The target was DNA-directed RNA polymerase subunit Rpo4 from a Thermoprotei archaeon.

Target sequence: MSLKILEVKELTLPEVRKLLEERGKTGELNRMQRITLDYLSKFSKLDADHAVKLKEELIEKHGISMFAAVQIVNILPKTVEELRTILAKEGKVFTEEDLKAILDTISKYASSSAKEEEQQ

Starting antibody Fv, numbered sequentially along each chain: VH: QVQLVQSGAEVKKPGASVKVSCKASGYTFTDYNISWVRQAPGQGIEWMGWISINFDYTNYAQKVQGRVTMTTDRSTSTAYMDLRSLRSDDTAVYYCARGTELLPSPGGPGPDMDVWGQGTTVTVSS VL: DVVMTQSPLSLPVTLGQPASISCRSSQSDPILLALASDNWFQQRPGQSPRRLIYKASNRASGVPDRFSGSGSGTDFTLKISRVEAEDVGFYYCMQSLGPFATFGGGTKVEIK

Predicted complex (target, then binder):
Amino acid sequence: MSLKILEVKELTLPEVRKLLEERGKTGELNRMQRITLDYLSKFSKLDADHAVKLKEELIEKHGISMFAAVQIVNILPKTVEELRTILAKEGKVFTEEDLKAILDTISKYASSSAKEEEQQ
Amino acid sequence: QVQLVQSGAEVKKPGASVKVSCKASGYTFTDYNISWVRQAPGQGIEWMGWISINFDYTNYAQKVQGRVTMTTDRSTSTAYMDLRSLRSDDTAVYYCARGTELLPSPGGPGPDMDVWGQGTTVTVSS
Amino acid sequence: DVVMTQSPLSLPVTLGQPASISCRSSQSDPILLALASDNWFQQRPGQSPRRLIYKASNRASGVPDRFSGSGSGTDFTLKISRVEAEDVGFYYCMQSLGPFATFGGGTKVEIK
């Protein structure tokens, strides 16, 4: 199955990982695909479905840009300090209350993903 | 003003190591990444790797994997590139460059190298 | 490994005339190209490189509007609408691919 570049530009690392893993089920990956999958496996912290939902909630509920939302999903920051680093280049000011709310949202999806992995 | 200032020129023998420093000023060091590239005399630019400072994530080019270590010292806002087991074909000008992406993702700028250091000449000769 | 093929290798131009440099990536997989970002750098004689264009068509801060970029993925182009004397030097394309970057071989621009 071939995927067009425009359709994947806003994907998180877990989503891209899923696409490459599915390609690997239908044929052997070439060297660049294997190297890329190694990168994705190292830095994909959620399953693809939870990654999509977290990305969407960060944008819609918390007013975070697409780029920063993708960074948050890929990194899964655990502290206010880590989250401030990711958001430092946003044009929006985030209060400490805002940042804690964002961390609560992240924690919700991180917990759900861990439960699903355990049940597999 | 945003600035990256690198250590001075080095002359080394094959088999030795070199450690190049890159001191950042004018911005919050941990909010960015640092890439390292090199340029052999009369040649093009070759990317060596990068480090995401706040998350201590590194990634190296295949050609130098196993011989290079990139580190930072947050207290001095300085990045380091340590290249070991030097060979004559490691002779180059080494540059550090700042970038904005913390973990490269689809649609992102990648290692985007928006500000560059002045370069450090490393000569490896027997 | 990704190979970036840059054309032409040498570009003598007349002042005030347009210039065009092209770059082709050997990577064709749309999944991998989704992790890609296409860039152009300028290196004037005796200077460090500087970024001109990022994400194929975005001009970096402080870059004159006579520089423009177009294309994406496997093929992208840098154009200079009217070459000035200060534009002499080397131009490099670069494709980032996830955490990796690959530069093209360079194009020497000089005034004829």
């Amino acid at each position: 199955m071939s995927l067009k570049i425009l359709e994947v530009k806003e994907l998180t690392l877990p989503e891209v990982r899923k696409l490459l893993e599915e390609r690997g089920k239908t044929g052997e990956l070439n060297r660049m695909q294997r190297i890329t999958l190694d990168y994705l496996s190292k830095f994909s912290k959620l399953d693809a479905d939870h990654a999509v939902k977290l990305k969407e909630e960060l944008i819609e509920k918390h007013g975070i840009s697409m780029f920063a939302a993708v960074q948050i999903v890929n990194i899964l920051p655990k502290t206010v300090e880590e989250l401030r680093t990711i958001l430092a280049k946003e044009g929006k000011v985030f209060t400490e209350e805002d940042l804690k709310a964002i961390l609560d949202t992240i924690s919700k999806y991180a917990s759900s993903s861990a439960k699903e992995e355990e049940q597999q | 003003q945003v600035q990256l200032v690198q250590s001075g020129a080095e002359v080394k023998k094959p088999g030795a190591s070199v450690k190049v420093s890159c001191k950042a000023s004018g911005y919050t060091f941990t909010d960015y990444n640092i890439s390292w590239v090199r340029q052999a005399p009369g040649q093009g630019i070759e990317w060596m790797g990068w480090i995401s400072i706040n998350f201590d994530y590194t990634n190296y080019a295949q050609k130098v994997q196993g011989r290079v270590t990139m580190t930072t010292d947050r207290s001095t806002s300085t990045a380091y590139m340590d290249l070991r087991s030097l060979r004559s074909d490691d002779t180059a000008v080494y540059y550090c460059a700042r970038g904005t992406e913390l973990l490269p993702s689809p649609g992102g700028p990648g290692p985007d190298m928006d500000v560059w250091g002045q370069g450090t000449t490393v000569t490896v000769s027997s | 490994d990704v190979v970036m093929t840059q054309s032409p290798l040498s570009l003598p131009v007349t002042l005030g005339q347009p210039a065009s440099i092209s770059c082709r990536s050997s990577q064709s997989d749309p999944i991998l190209l989704a992790l890609a970002s296409d860039n152009w750098f300028q290196q004037r004689p005796g200077q460090s490189p500087r970024r001109l264009i990022y994400k194929a068509s975005n001009r970096a801060s402080g870059v004159p509007d006579r520089f423009s970029g177009s294309g994406s993925g496997t093929d992208f182009t840098l154009k200079i609408s009217r070459v000035e004397a200060e534009d002499v030097g080397f131009y490099y394309c670069m494709q980032s691919l996830g955490p990796f970057a690959t530069f093209g071989g360079g194009t020497k621009v000089e005034i004829k």

All structures and changes in binding described here were predicted by computation, and none was confirmed by measurement.

Light D29L, in CDR-L1, scored far below the starting design. The aspartate had formed a salt bridge with target R23 and a hydrogen bond to target Q33. Leucine could make neither and found no lasting contact, suggesting that this site needed a polar partner.

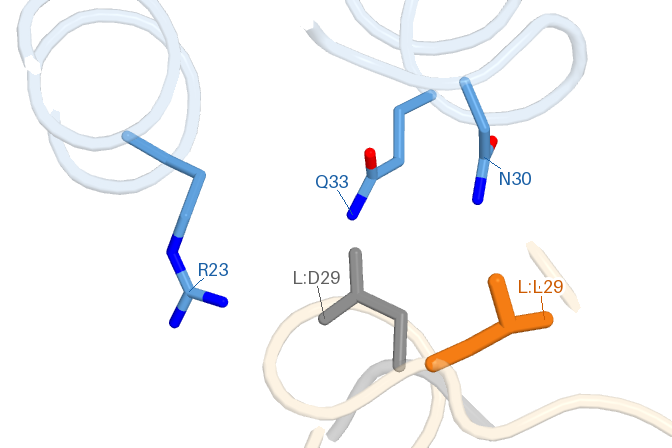
Light D29L near target R23, N30 and Q33, with the old side chain gray, the new one orange and target residues blue. Only one of the repeated predictions is pictured each time, with dashes for its possible hydrogen bonds; the discussion ignores those that don't recur across predictions.

Heavy G107Y + light P99S underperformed the start badly in silico. Heavy G107, in CDR-H3, had hydrogen-bonded backbone to backbone with target K9, and light P99, in CDR-L3, had rested against target Y39. The variant could not be placed reliably, leaving the cause unclear.

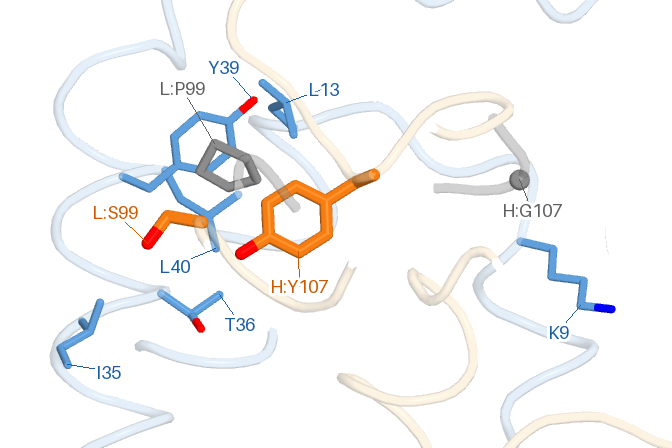
Heavy G107Y + light P99S laid onto the earlier pose, near target K9 and Y39.

Heavy S105L + heavy P109T + light I31T was expected to reduce affinity. Heavy L105 replaced hydrogen bonds to target Q71 and N74 with packing on V70 and N74, and heavy T109 let go of target F67. Light T31 still met target L19 and L20 and now hydrogen-bonded to R23. Their separate effects were unresolved.

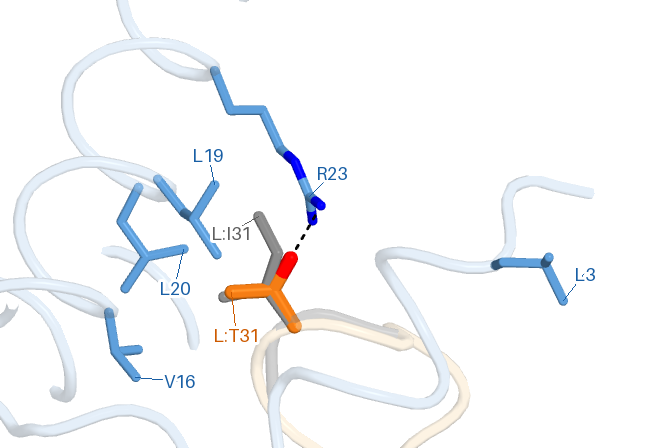
Light I31T beside target L19, L20 and R23.

Heavy Y57K + heavy P106T + light L35R was inferior by the score. Heavy K57 lost the tyrosine's packing on target Y39 and only grazed F43. In a shifted pose, heavy T106 left target K9, L11 and V16 for Y39, while light R35 hydrogen-bonded to the backbone of target V8 and L11. The new polar contacts apparently did not repay the lost packing.

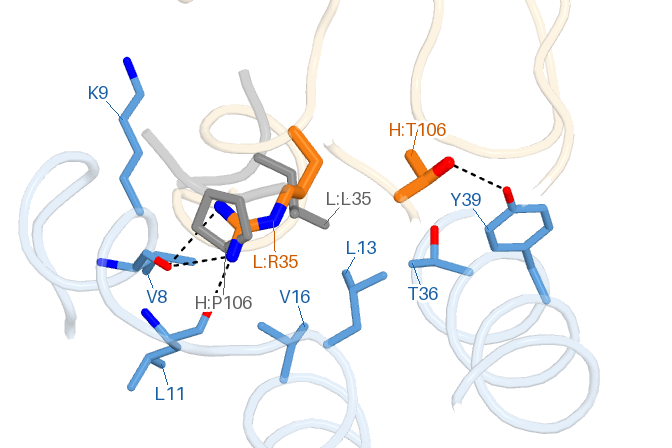
Light L35R and heavy P106T among target V8, L11, V16 and Y39.

Light I31W scored below the start. Isoleucine had nestled against target L19, L20 and R23, whereas tryptophan missed L20, and some CDR-H3 contacts also disappeared. The broad ring probably fitted this helical patch less well.

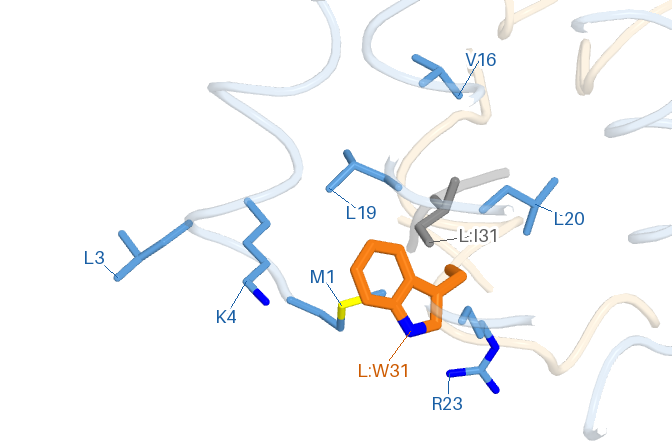
Light I31W against target L19, L20 and R23.

Heavy F55I + heavy L103R + light F100R was expected to hurt binding. Heavy F55 and L103 had covered a largely nonpolar surface around target I75, and light F100 had lain against target I35. The binder took a different pose in which no replacement held a contact, plausibly because arginines suited these greasy surfaces poorly.

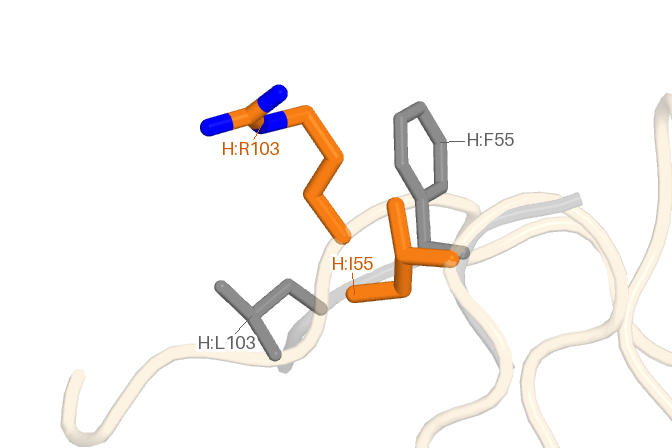
Heavy L103R and heavy F55I, with the old binder laid onto the new pose.

Heavy P106A scored level with the start. Proline had packed against target K9, L11 and V16, while alanine only brushed L11, V16 and V70. The ring's contacts therefore seemed dispensable, but the starting design remained the current lead.

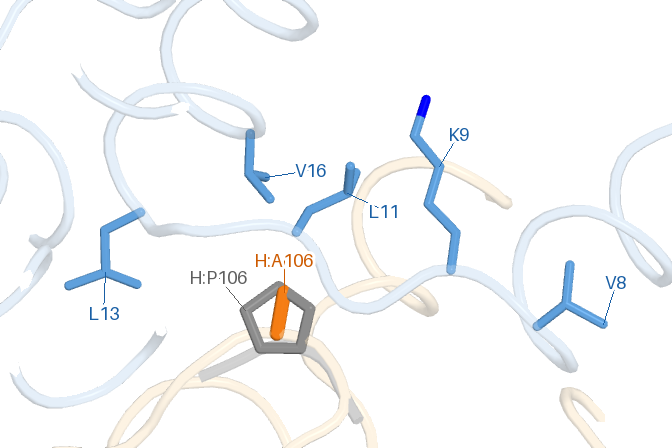
Heavy P106A near target K9, L11 and V16.

Light D29V was expected to reduce affinity sharply. Valine could not supply the aspartate's bonds to target R23 and Q33, and no dependable pose emerged. Together with light D29L, this argued for keeping the carboxylate.

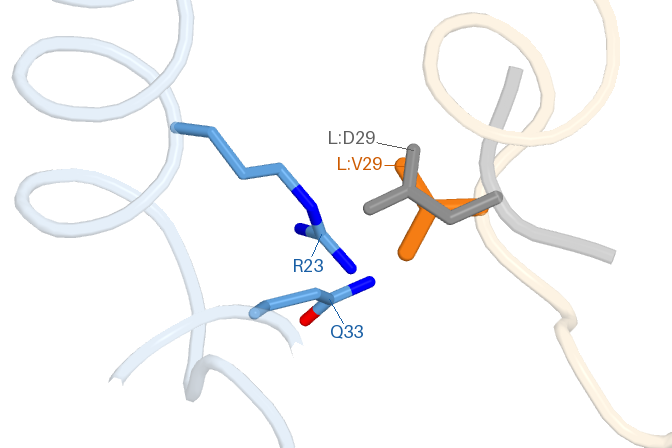
Light D29V near target R23 and Q33.

Light A34L + light D38L outperformed the start in silico and became the current lead. In CDR-L1, light A34 had touched target V8, whereas leucine reached target L11 and V16, plausibly filling nonpolar space. Light position 38 had no persistent target contact before or after, although an indirect contribution could not be excluded.

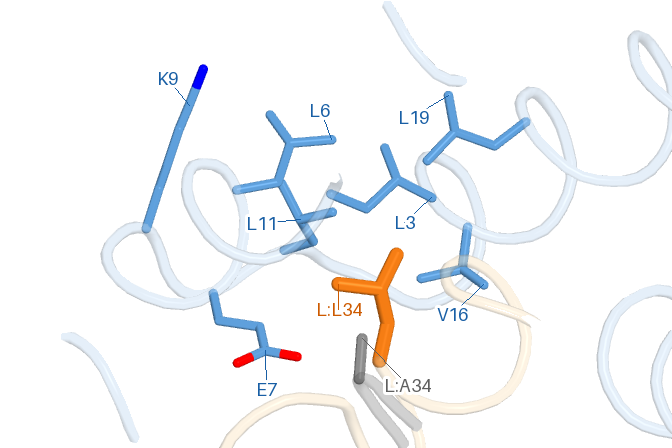
Light A34L beside target L11, V16 and L19.

Heavy S105N + light L33Y + light F100Y scored below the current lead. Heavy N105 lost the serine's hydrogen bonds to target Q71 and N74. Light position 33 still made no lasting contact, and light Y100 stayed on target I35. The missing bonds offered a possible explanation, though none of the mutations was tested alone.

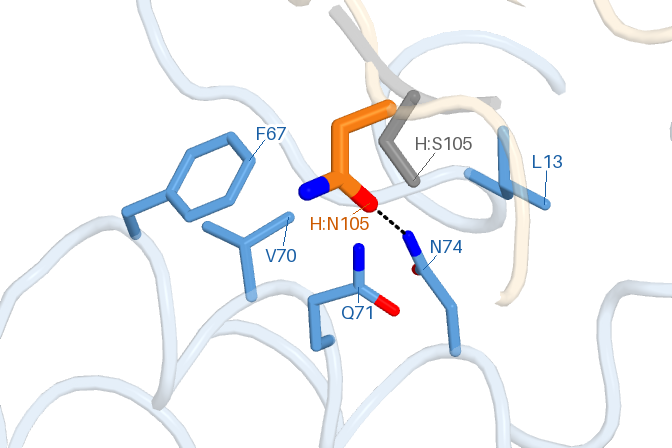
Heavy S105N near target V70, Q71 and N74.

Heavy P104L, in CDR-H3, was expected to enhance affinity and was carried forward. Proline had made a backbone hydrogen bond to target Y39, yet leucine held no contact of its own. The pose shifted: heavy D31, Y32 and N54 released target K89 and T85, while heavy W50, F55 and P106 settled on target Y39, F43 and F67, respectively. Removing the proline may have freed the loop and let the binder sit better on these aromatic residues.

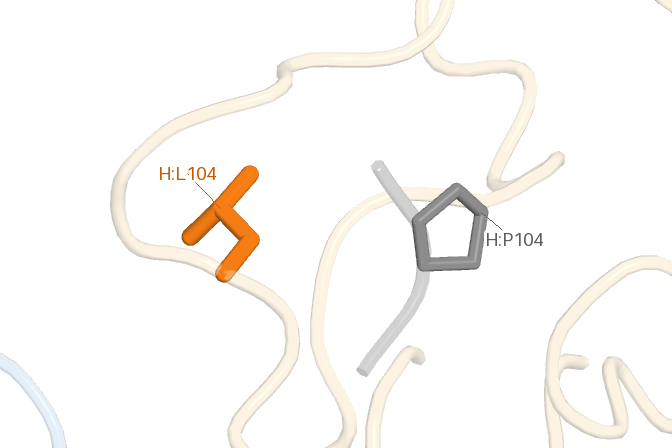
Heavy P104L, with the old binder laid onto the new pose.

Heavy L102V + light L34W underperformed the current lead in silico. Heavy V102 packed more closely on target I75 than leucine had. Light W34 kept target V16 and spread across L6, K9, E10 and L11. These added contacts did not explain the decline.

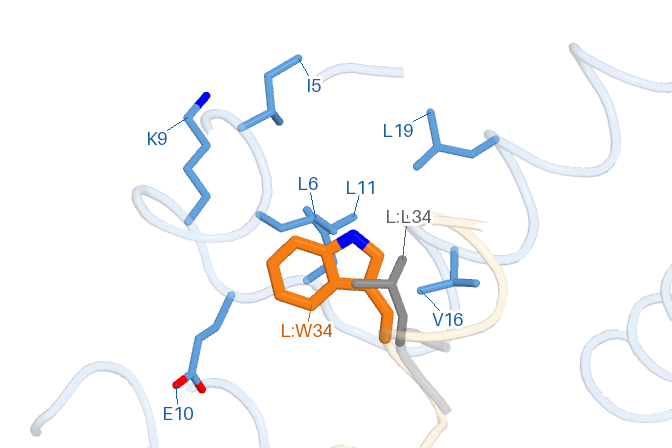
Light L34W among target L6, K9, E10, L11 and V16.

Heavy Y57T + light L35I + light F100D was far inferior by the score. Heavy T57 gave up packing on target Y39, K42 and F43, and light I35 kept target V16 but traded L40 for T36. Light D100 largely withdrew from target M32 and I35. Stripping aromatic rings from these mostly nonpolar patches was a likely cost.

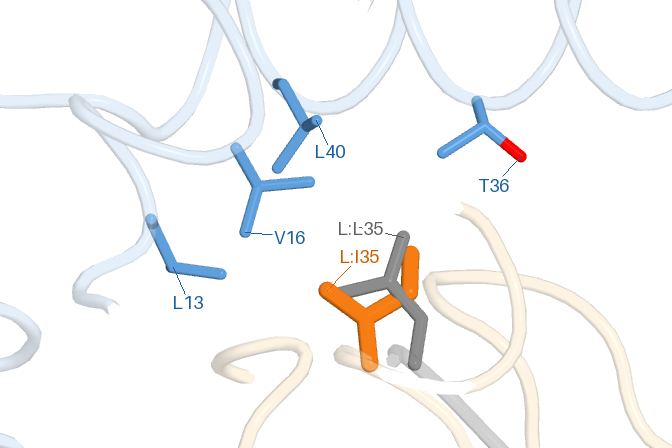
Light L35I near target V16, T36 and L40.

Heavy L103D + heavy P109L + light G98L was expected to hurt binding substantially. Heavy D103 lost the leucine's packing on target T85 and I86. Heavy L109 kept target F43 and gained L13 but dropped the backbone hydrogen bond to Y39, while light L98 gained contacts with target T36 and Y39. Exchanging hydrophobic packing for a charge may have contributed.

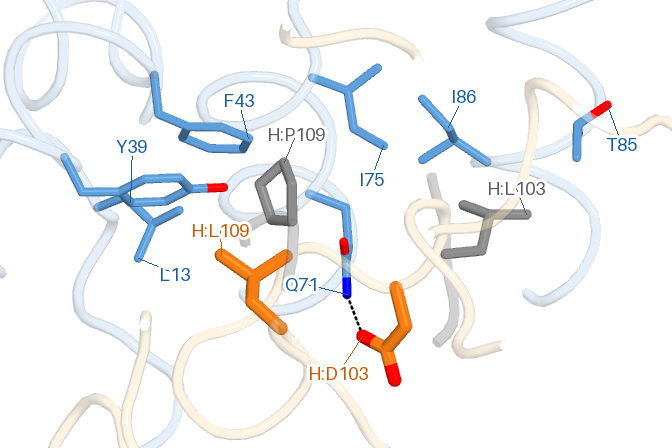
Heavy L103D and heavy P109L near target Y39, F43, T85 and I86.

Light I31D scored below the current lead. Aspartate formed a salt bridge with target R23 and kept L20, but lost L19. As with tryptophan, part of the leucine pair went uncovered, suggesting that a snug nonpolar fit mattered more here than another charge pair.

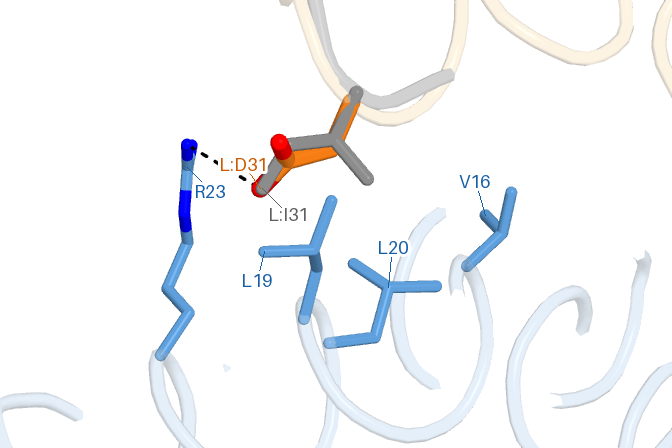
Light I31D beside target L19, L20 and R23.

Heavy F55K + heavy D114E + light K55F was superior by the score and replaced the current lead. Heavy F55 had packed on target F43 and K45; lysine kept F43 and added a backbone hydrogen bond with target K42. Light F55, in CDR-L2, reached target F67, which the lysine had not engaged, and neighboring light Y54 gained a hydrogen bond to target K89. Heavy position 114 still had no lasting contact. The aromatic pairing may have helped, but the gain belonged to the set.

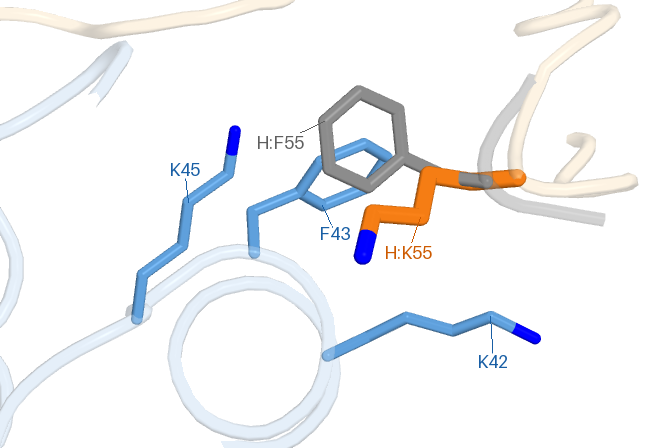
Heavy F55K beside target K42, F43 and K45.

This variant was the best overall and scored far above the start, with a confidently predicted interface. It carried heavy F55K + P104L + D114E and light A34L + D38L + K55F.

Final sequence: VH: QVQLVQSGAEVKKPGASVKVSCKASGYTFTDYNISWVRQAPGQGIEWMGWISINKDYTNYAQKVQGRVTMTTDRSTSTAYMDLRSLRSDDTAVYYCARGTELLLSPGGPGPDMEVWGQGTTVTVSS VL: DVVMTQSPLSLPVTLGQPASISCRSSQSDPILLLLASLNWFQQRPGQSPRRLIYFASNRASGVPDRFSGSGSGTDFTLKISRVEAEDVGFYYCMQSLGPFATFGGGTKVEIK

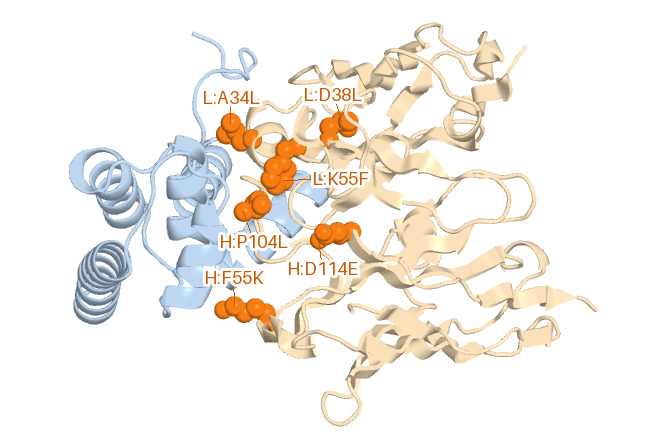
The final complex, with the target pale blue, the binder pale orange and the side chains that differ from the start as orange spheres.

The predictions favored broad nonpolar coverage of the target's helices, anchored by specific polar contacts. The clearest preferences were an aspartate at light 29 for target R23 and Q33, a compact aliphatic residue at light 31 for target L19 and L20, and leucine over proline at heavy 104. The best design also placed light L34 and L35 around target L11, V16 and L40. Aromatic residues covered target Y39 and F43 (heavy W50 and Y57), M32 and I35 (light F100), and F67 (light F55), while light D1 paired with target R31. These assignments rested on the modelled pose or on combined mutations, so they were less certain.

The predictions disfavored nonpolar residues at light 29 and bulk or charge at light 31. They also disfavored combinations that removed the ring at heavy 57 or put a charge at heavy 103 or light 100. An extra contact or salt bridge alone was no assurance of better predicted binding.